Client: The target is the transferrin-binding protein-like solute binding protein of an unclassified Mesorhizobium, possibly just one domain: MTATVDGKPWAASFAQGTTLDVGGKPVLNLSGTQQGSPTMTFNAMLALKKPGDYVGAYQFGGGFPGNAGNFNILDSGAMVGHVRFKTGEVVIDKYDAATNTVSGHFSASGKDDDGKESVVKDGAFSGILVGPQ

The starting nanobody, numbered sequentially, is: QVQLVESGGGLVQPGGSLRLSCAASGITFVIHDMGWYRQAPGKQRELVARSFNAVNTDYADSVKGRFTISRDNDKSTVYLQMNSLKPEDTAVYYCNILYFDIEEGDARGSWGQGTQVTVSS

Computed backbone of the complex, before any changes:
């Protein structure tokens, strides 16, 4: 999983898709984490139409139980950067049933805790395993 | 807010072992990662270990090979097995979680109140 975050390259050390049932609603949590100091995480909670139905476009801005997402920066466990996505989308282009993986692209924007606009663009992911946590 | 319950601290001799536990509970949430930080008197809080999932972890160089983080997602609990303890491991150990708060619709962080680990000869 890779993107450009506020004009700087970001690359996840690992990414994962977690399927959940939240109050009877099927959800895919798609996340990528760049390990290090600081730790930088992209997260998207995607409302599925039904379990196992991944391919599609997931617009941000509705909040949960709709689609929700954020980008977080942790330094020594403290959240020193936080953006709740207000616009943008995750597009899952492909589901590979043989490997149980998803691939696609994303973009997002929102304001950080100081009210400053933050932009995630050129988001891409390939072959992310999905499954229960 | 998510509540964190820490246990397993105490006094131990050099070369001894302790196992810390931290259980998360409270409102409806999804855990992203859990970890342990420590703070000795007059020092900044530092990473000890952080578990992102079953295979992806982060360790401070000073604890590699001695400490092992593990996680039970079904119980929303993280463990820290601390072996070959040294006097320099003496600190308050804090549990930390990054989670998605379902009602808030956003990511949150939370800290435990800390557990004292004392390694003295």
């Amino acid at each position: 999983m890779t993107a450009t975050v506020d004009g700087k390259p970001w690359a996840a050390s690992f990414a994962q898709g977690t399927t959940l049932d939240v109050g009877g609603k099927p959800v895919l949590n798609l996340s990528g984490t760049q390990q290090g100091s600081p730790t930088m995480t992209f997260n998207a909670m995607l409302a599925l139409k039904k379990p196992g139905d991944y391919v599609g476009a997931y617009q941000f801005g509705g909040g949960f139980p709709g689609n929700a997402g954020n980008f977080n920066i942790l330094d020594s466990g403290a959240m020193v950067g936080h953006v709740r996505f207000k616009t943008g989308e995750v597009v899952i282009d492909k589901y590979d049933a043989a490997t149980n993986t998803v691939s696609g692209h994303f973009s997002a924007s929102g304001k950080d805790d100081d009210g400053k606009e933050s932009v995630v663009k050129d988001g891409a992911f390939s072959g992310i395993l999905v499954g229960p946590q | 807010q998510v509540q964190l319950v820490e246990s397993g601290g105490g006094l131990v001799q050099p070369g001894g072992s302790l196992r810390l536990s931290c259980a998360a509970s409270g409102i409806t949430f999804v855990i992203h990662d859990m970890g342990w930080y420590r703070q000795a008197p007059g020092k900044q809080r530092e990473l000890v270990a952080r578990s992102f999932n079953a295979v992806n972890t982060d360790y401070a160089d000073s604890v590699k090979g001695r400490f092992t983080i593990s996680r039970d997602n079904d119980k929303s609990t993280v463990y820290l097995q601390m072996n070959s303890l040294k006097p320099e491991d003496t600190a308050v150990y804090y549990c930390n979680i990054l989670y998605f708060d379902i009602e808030e619709g956003d990511a949150r962080g939370s800290w435990g109140q800390g557990t004292q680990v004392t390694v003295s000869s």

Consultant: Every structure and outcome here is a model's prediction, plausible but untested by experiment.

Client: Is the R50W variant predicted to bind less well than the starting design?

Consultant: Yes, far less well. The binder's Arg50, in CDR2, only grazes the target's Leu74, and tryptophan finds no lasting contact. So small a loss doesn't explain the drop, though a rigid ring may fit poorly where a flexible chain can adapt. The starting design remains the parent.

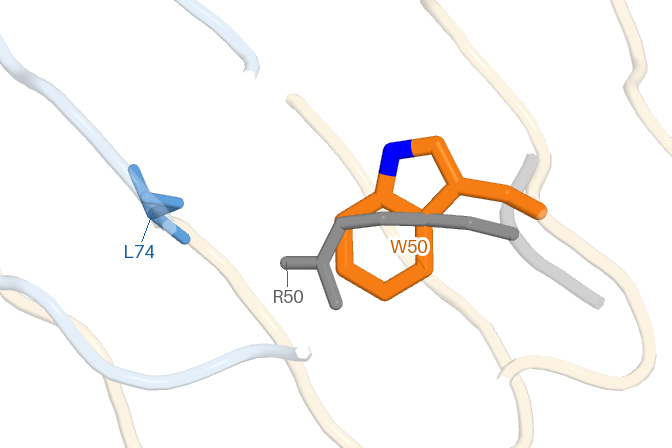
R50W beside target Leu74, with the old side chain gray, the new one orange and target residues blue. Dashes in these pictures mark polar contacts in a single prediction; the text follows the consensus of the predictions, so the two can differ.

Client: Is V30L likely to strengthen binding?

Consultant: Yes, likely. In CDR1, Val30 rests against the target's Leu20, whereas the longer leucine reaches Asn29 and Met45 on the target's strands, probably covering that partly greasy surface better. Elsewhere, binder Asp58 gains a hydrogen bond to target Gln35, while binder Asn96 and Phe100 meet target Gly77 and Asn43, respectively. This candidate becomes the parent.

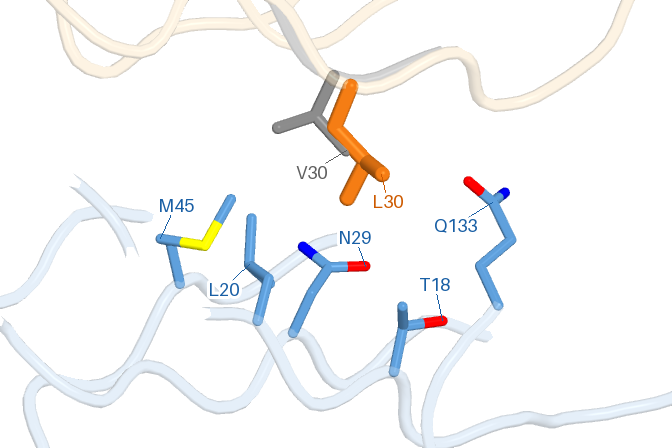
V30L with target Thr18, Leu20, Asn29 and Met45.

Client: Judge the L98Q variant: does predicted binding drop?

Consultant: No, it holds steady. Leucine and glutamine at this CDR3 position both lie against the target's Leu74, so a polar side chain of similar size seems able to do the same modest job. The parent keeps Leu98.

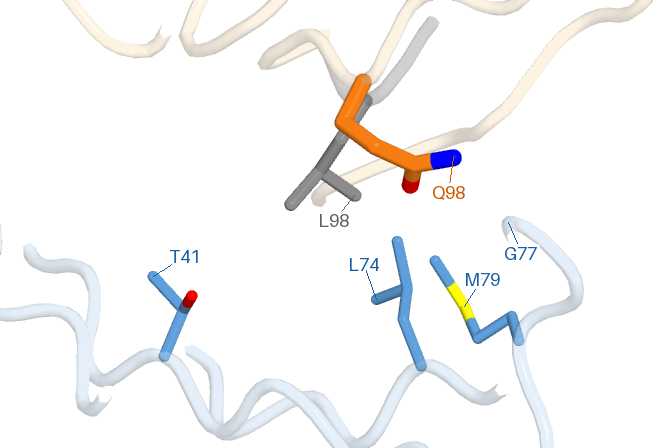
L98Q with target Thr41, Leu74, Gly77 and Met79.

Client: Does the N56W variant bind less well than the parent in the model?

Consultant: Yes, much less well. Asn56 in CDR2 touches the target's Phe14. Tryptophan keeps that contact and adds target Gln35, but the binder's Phe52 loses both Gln35 and Thr39. The large ring apparently crowds out its neighbour, and Asn56 stays.

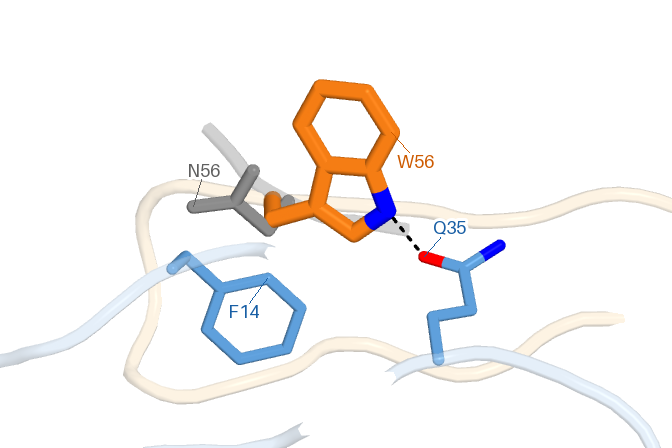
N56W with target Phe14 and Gln35.

Client: Are L30E, R50G and T57D together likely to strengthen binding?

Consultant: No, they probably weaken it greatly. The model cannot place this candidate reliably, so its contacts are unknown. Glutamate puts a charge where leucine meets the target's Asn29 and Met45, glycine removes a CDR2 side chain, and aspartate adds a charge where threonine skims target Gln35. Any could contribute, and none is kept.

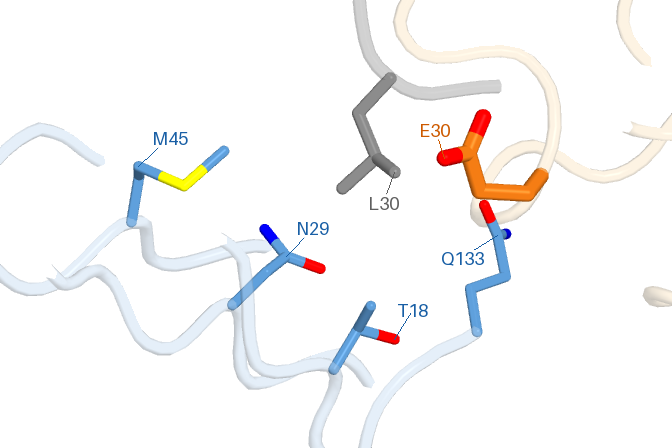
L30E laid onto the parent's pose, with target Thr18, Asn29 and Met45.

Client: Judge L98F with I102F: does predicted binding drop?

Consultant: No, it climbs. Where Leu98 meets only the target's Leu74, phenylalanine also reaches Thr41, Asn72 and Met79. Further along CDR3, Phe102 keeps isoleucine's contacts with target Val22 and Phe64 and adds Leu20. Between them, binder Phe100 trades target Asn43 for Phe64 and Ala68. The rings plausibly cover these largely nonpolar patches more fully. The gain belongs to the pair, and both enter the parent.

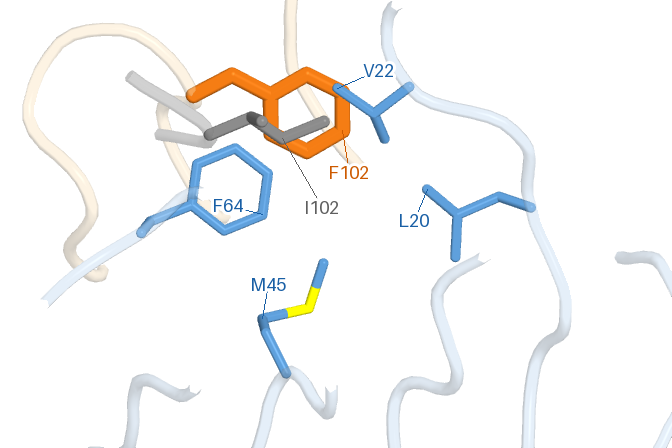
I102F with target Leu20, Val22, Met45 and Phe64.

Client: Is the variant with I31Q, N96T and F102W expected to bind less well than the parent?

Consultant: Yes, far less well. In CDR1, Gln31 swaps a backbone hydrogen bond to the target's Gln133 for a bond to Thr18. In CDR3, Thr96 loses asparagine's bond to the backbone of target Gly77. Trp102 leaves target Leu20 but spreads onto Val27, Met45, Pro65 and Gly66, bonding to the Gly66 backbone. The binder shifts, and its Leu30, His32 and Asp58 lose contacts. A wider local footprint may thus come at the expense of the overall fit. The parent stands.

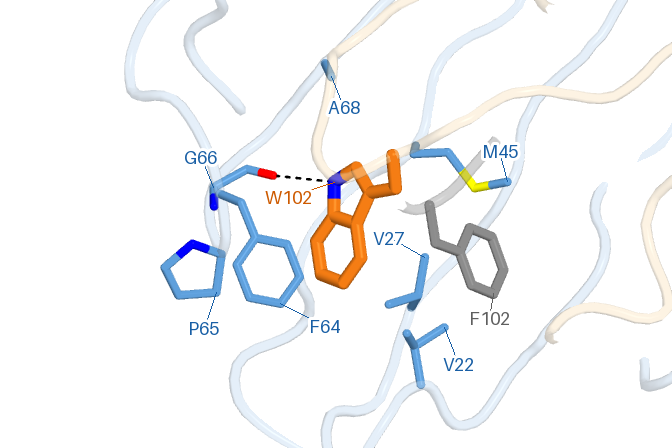
F102W with target residues including Val22, Met45, Phe64 and Gly66.

Client: Is F100W likely to strengthen binding?

Consultant: No, it is probably neutral. Both rings contact the target's Met45 and Ala68, and tryptophan exchanges Phe64 for Asn43. This CDR3 site seems to have room for extra bulk without rewarding it, so Phe100 stays.

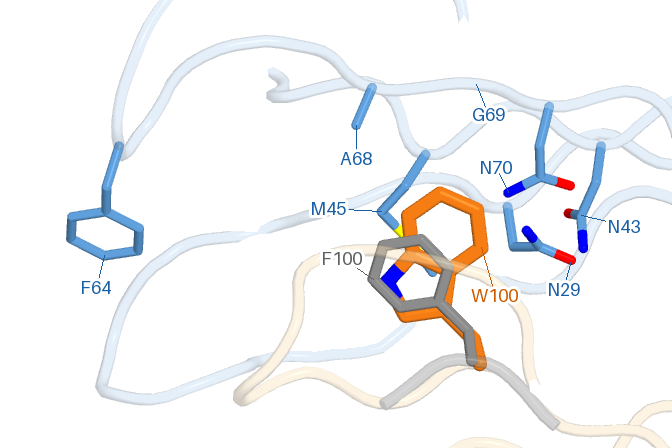
F100W with target Asn43, Met45, Phe64 and Ala68.

Client: Judge the R108K variant: does modelled binding drop?

Consultant: No, it holds steady. Arginine and lysine both merely brush the target's Met79. Exchanging one long, positive side chain for another at this fringe of CDR3 changes little, and the parent keeps Arg108.

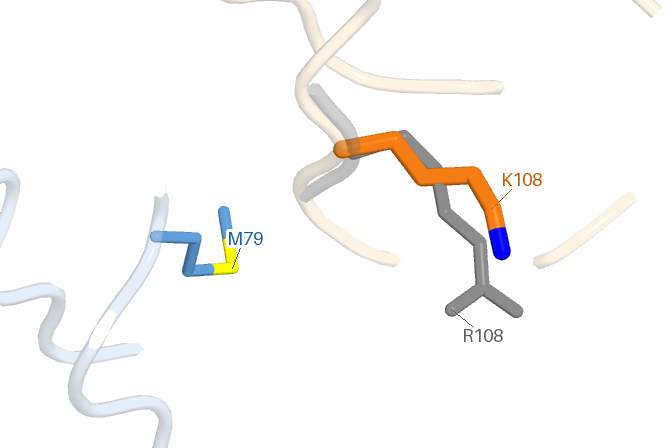
R108K beside target Met79.

Client: Is the variant with I31P, H32L and D33I predicted to bind less well than the parent?

Consultant: No, it binds better in the model. Pro31 gives up the backbone hydrogen bond to the target's Gln133, and Leu32 only grazes Asn29 and Asn43, where histidine sits against Asn43. Ile33 lightly touches target Thr39, Thr41 and Leu74, where aspartate has no stable partner. Meanwhile, binder Leu30 gains target Leu20 and binder Arg50 bonds to target Thr39, although binder Asp58 and Phe102 each lose a contact. The substituted residues' faint contacts hardly explain the gain; proline may stiffen CDR1, or removing a charge near the interface may help. All three are carried forward.

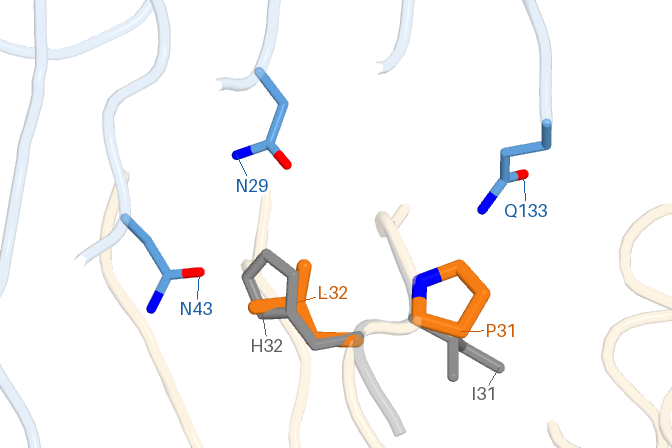
H32L and I31P with target Asn29, Asn43 and Gln133.

Client: Are L30I and D106N likely to strengthen binding?

Consultant: No, they probably weaken it. Ile30 keeps the target's Leu20 and Met45 but misses Asn29. In CDR3, Asp106 hydrogen-bonds to target Asn70 and His82 and lies against Arg84; asparagine loses the Asn70 bond and the negative charge that should suit Arg84. Either the altered branching or the lost charge could be responsible. Neither substitution is kept.

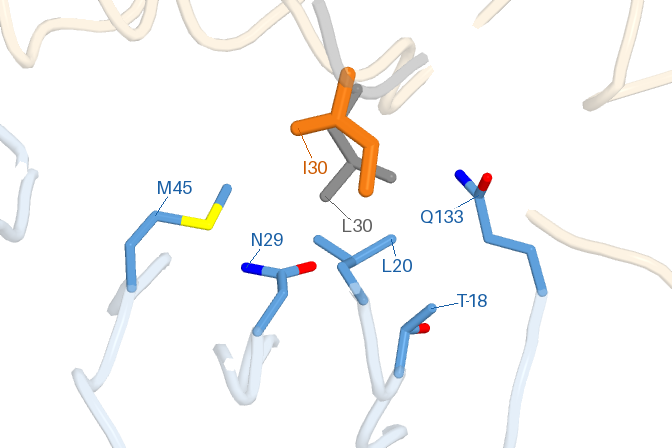
L30I with target Leu20, Asn29 and Met45.

Client: Judge I33H with F102I: does predicted binding drop?

Consultant: No, it stays about level. His33 replaces isoleucine's light contacts with a hydrogen bond to the target's Thr33. Ile102 retains target Val22 and Phe64 and adds Met45, while binder Asp106 loses its bond to target Asn70. Position 102 may not need a ring, though His33 could be masking a cost. The parent is unchanged.

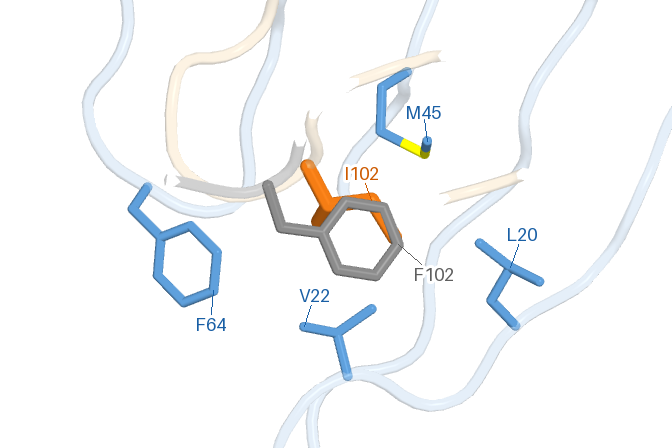
F102I with target Leu20, Val22, Met45 and Phe64.

Client: Does the variant with N56T and F100A bind less well than the parent in the model?

Consultant: No, about as well. Thr56 touches the target's Phe14 just as asparagine does. Ala100 gives up the ring's hold on target Met45, Phe64 and Ala68, leaving only glancing contacts. Neighbours rearrange, perhaps compensating: binder Thr28 reaches target Val22, binder Phe102 regains Leu20, and binder Leu30 moves from Leu20 and Met45 to Thr18. The ring at 100 looks dispensable here, but the parent stays.

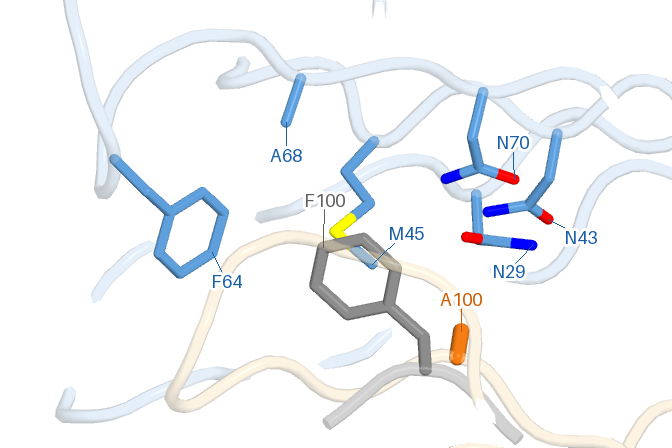
F100A with target Asn43, Met45, Phe64 and Ala68.

Client: Is L32Q likely to strengthen binding?

Consultant: No, it is probably neutral. Glutamine turns leucine's faint contact with the target's Asn43 into a hydrogen bond, and binder Pro31 gains a backbone bond to target Gln133. However, binder Leu30 loses target Met45 and binder Phe98 loses Thr41. The gains and losses may cancel, and Leu32 stays.

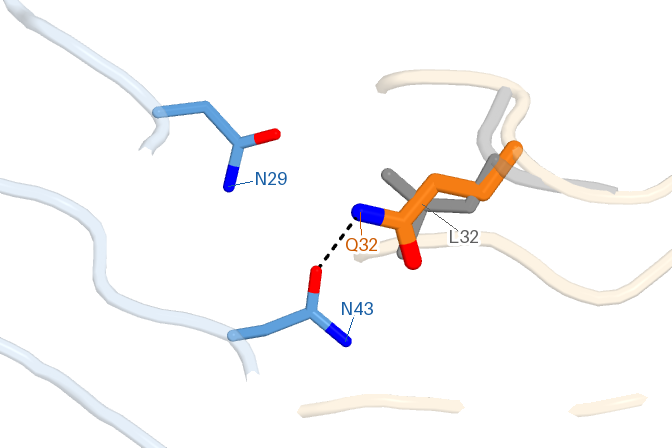
L32Q with target Asn29 and Asn43.

Client: Judge P31R with F52K: does predicted binding drop?

Consultant: Yes, it drops steeply, and no dependable binding arrangement emerges. In the parent, Phe52 of CDR2 lies against the target's Phe14, Thr33 and Gln35, while Pro31 just skirts Gln133. Replacing that ring with a charged chain is a plausible cause, but arginine also adds charge and frees the CDR1 backbone. Both are discarded.

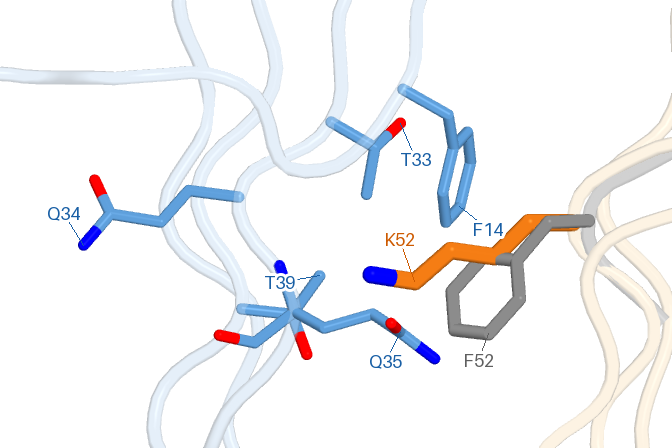
F52K laid onto the parent's pose, with target Phe14, Thr33, Gln35 and Thr39.

Client: Is the variant with R50Y and N96S expected to bind less well than the parent?

Consultant: Yes, less well. Tyr50 abandons arginine's hydrogen bond to the target's Thr39 and bonds to the Gly77 backbone instead. Ser96, perhaps too short, loses asparagine's bond to that same glycine. The new bond apparently fails to make up for those lost, and the parent keeps Arg50 and Asn96.

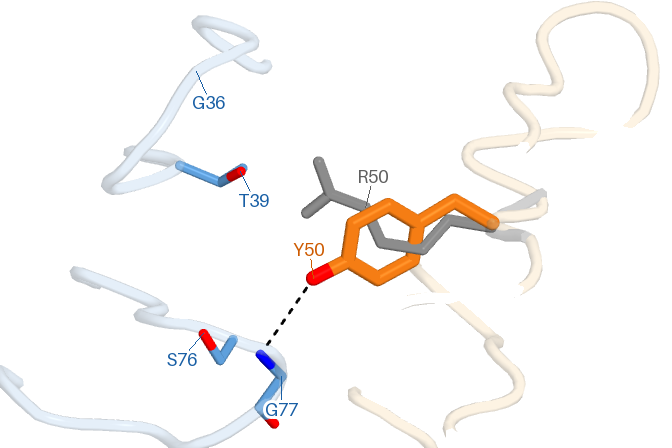
R50Y with target Thr39, Ser76 and Gly77.

Client: Are L30V, F52A and F102I likely to strengthen binding?

Consultant: No, they probably weaken it. Val30 keeps the target's Leu20 and gains Val22, but loses Asn29 and Met45. Ala52 meets only target Gln16 in place of Phe14, Thr33 and Gln35, and Ile102 loses target Phe64. The binder shifts, pulling its framework Tyr37 off the target's Ser76 and Gly77. Shrinking these hydrophobic side chains together seems to unseat it, so the parent stands.

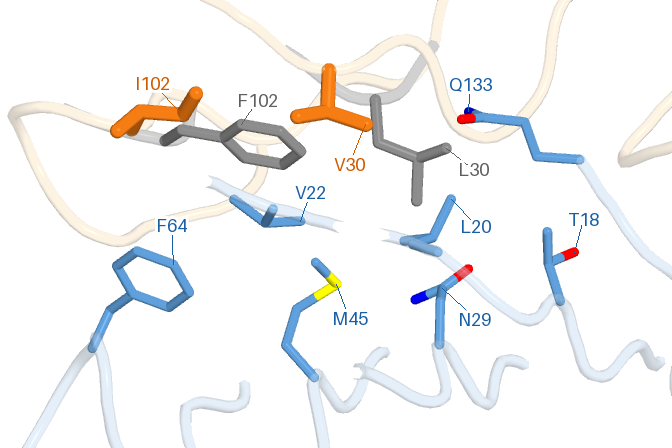
L30V and F102I with target Leu20, Val22, Asn29, Met45 and Phe64.

Client: Judge F52P with F100N: does modelled binding drop?

Consultant: Yes, it drops. Pro52 keeps the target's Phe14 and Gln35 but loses Thr33, and neighbouring binder Asn53 loses its hydrogen bond to target Gln16. Asn100 stays against target Met45 and trades Phe64 and Ala68 for bonds to Asn29 and Asn70. Since position 100 accepts both tryptophan and alanine in other candidates, proline is the likelier cause, though it is not isolated. Neither is kept.

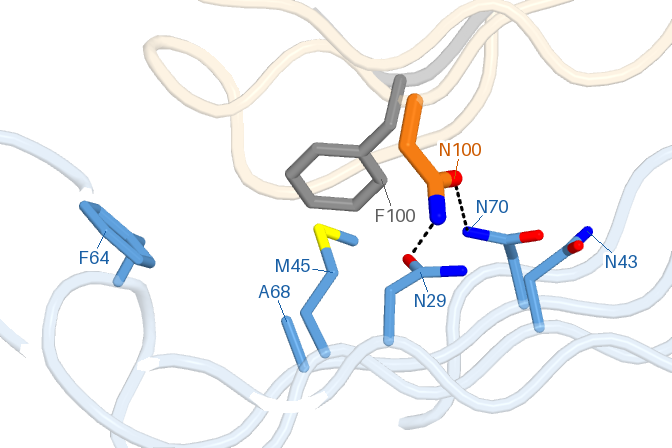
F100N with target Asn29, Met45, Phe64, Ala68 and Asn70.

Client: Which design comes out best overall?

Consultant: The current parent, carrying V30L, I31P, H32L, D33I, L98F and I102F. It is predicted to bind far better than the starting design, with a confidently modelled interface.

Its sequence is: QVQLVESGGGLVQPGGSLRLSCAASGITFLPLIMGWYRQAPGKQRELVARSFNAVNTDYADSVKGRFTISRDNDKSTVYLQMNSLKPEDTAVYYCNIFYFDFEEGDARGSWGQGTQVTVSS

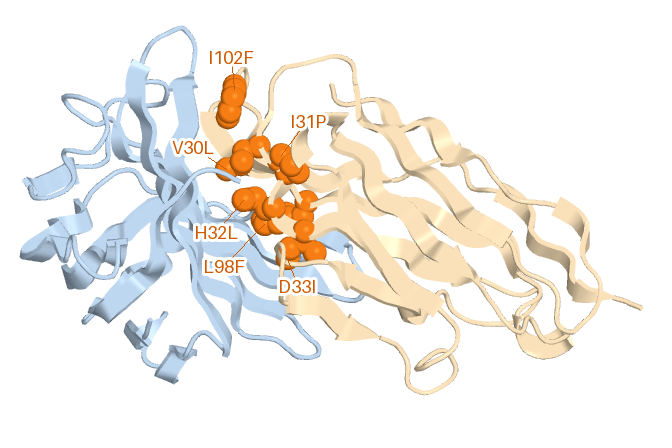
The final complex, with the target pale blue, the binder pale orange and side chains that differ from the start as orange spheres.

Client: What does this target want from a binder?

Consultant: The predictions favor hydrophobic side chains that fit across its strands. Leucine at binder position 30 covers target Leu20, Asn29 and Met45, and has the clearest individual support. Phenylalanine at 98 spans target Thr41, Asn72, Leu74 and Met79, while phenylalanine, or possibly isoleucine, at 102 meets Val22 and Phe64. Phenylalanine at 52 covers target Phe14, Thr33 and Gln35; every candidate replacing it fares worse, though always alongside other substitutions.

Around these, the predictions favor keeping the polar links: binder Arg50 to target Thr39, Asn53 to Gln16, Tyr37 and Asn96 to the Gly77 backbone, and Asp106 to Asn70 and His82 beside Arg84. In CDR1, Pro31, Leu32 and Ile33 help as a set, while positions 32, 100 and 108 tolerate the alternatives tried singly.

The predictions argue against tryptophan at 50 or 56 and, less certainly, against charges at 30 or 52 and shorter side chains at 96. An added contact or hydrogen bond seems to help only when the rest of the binder stays well seated.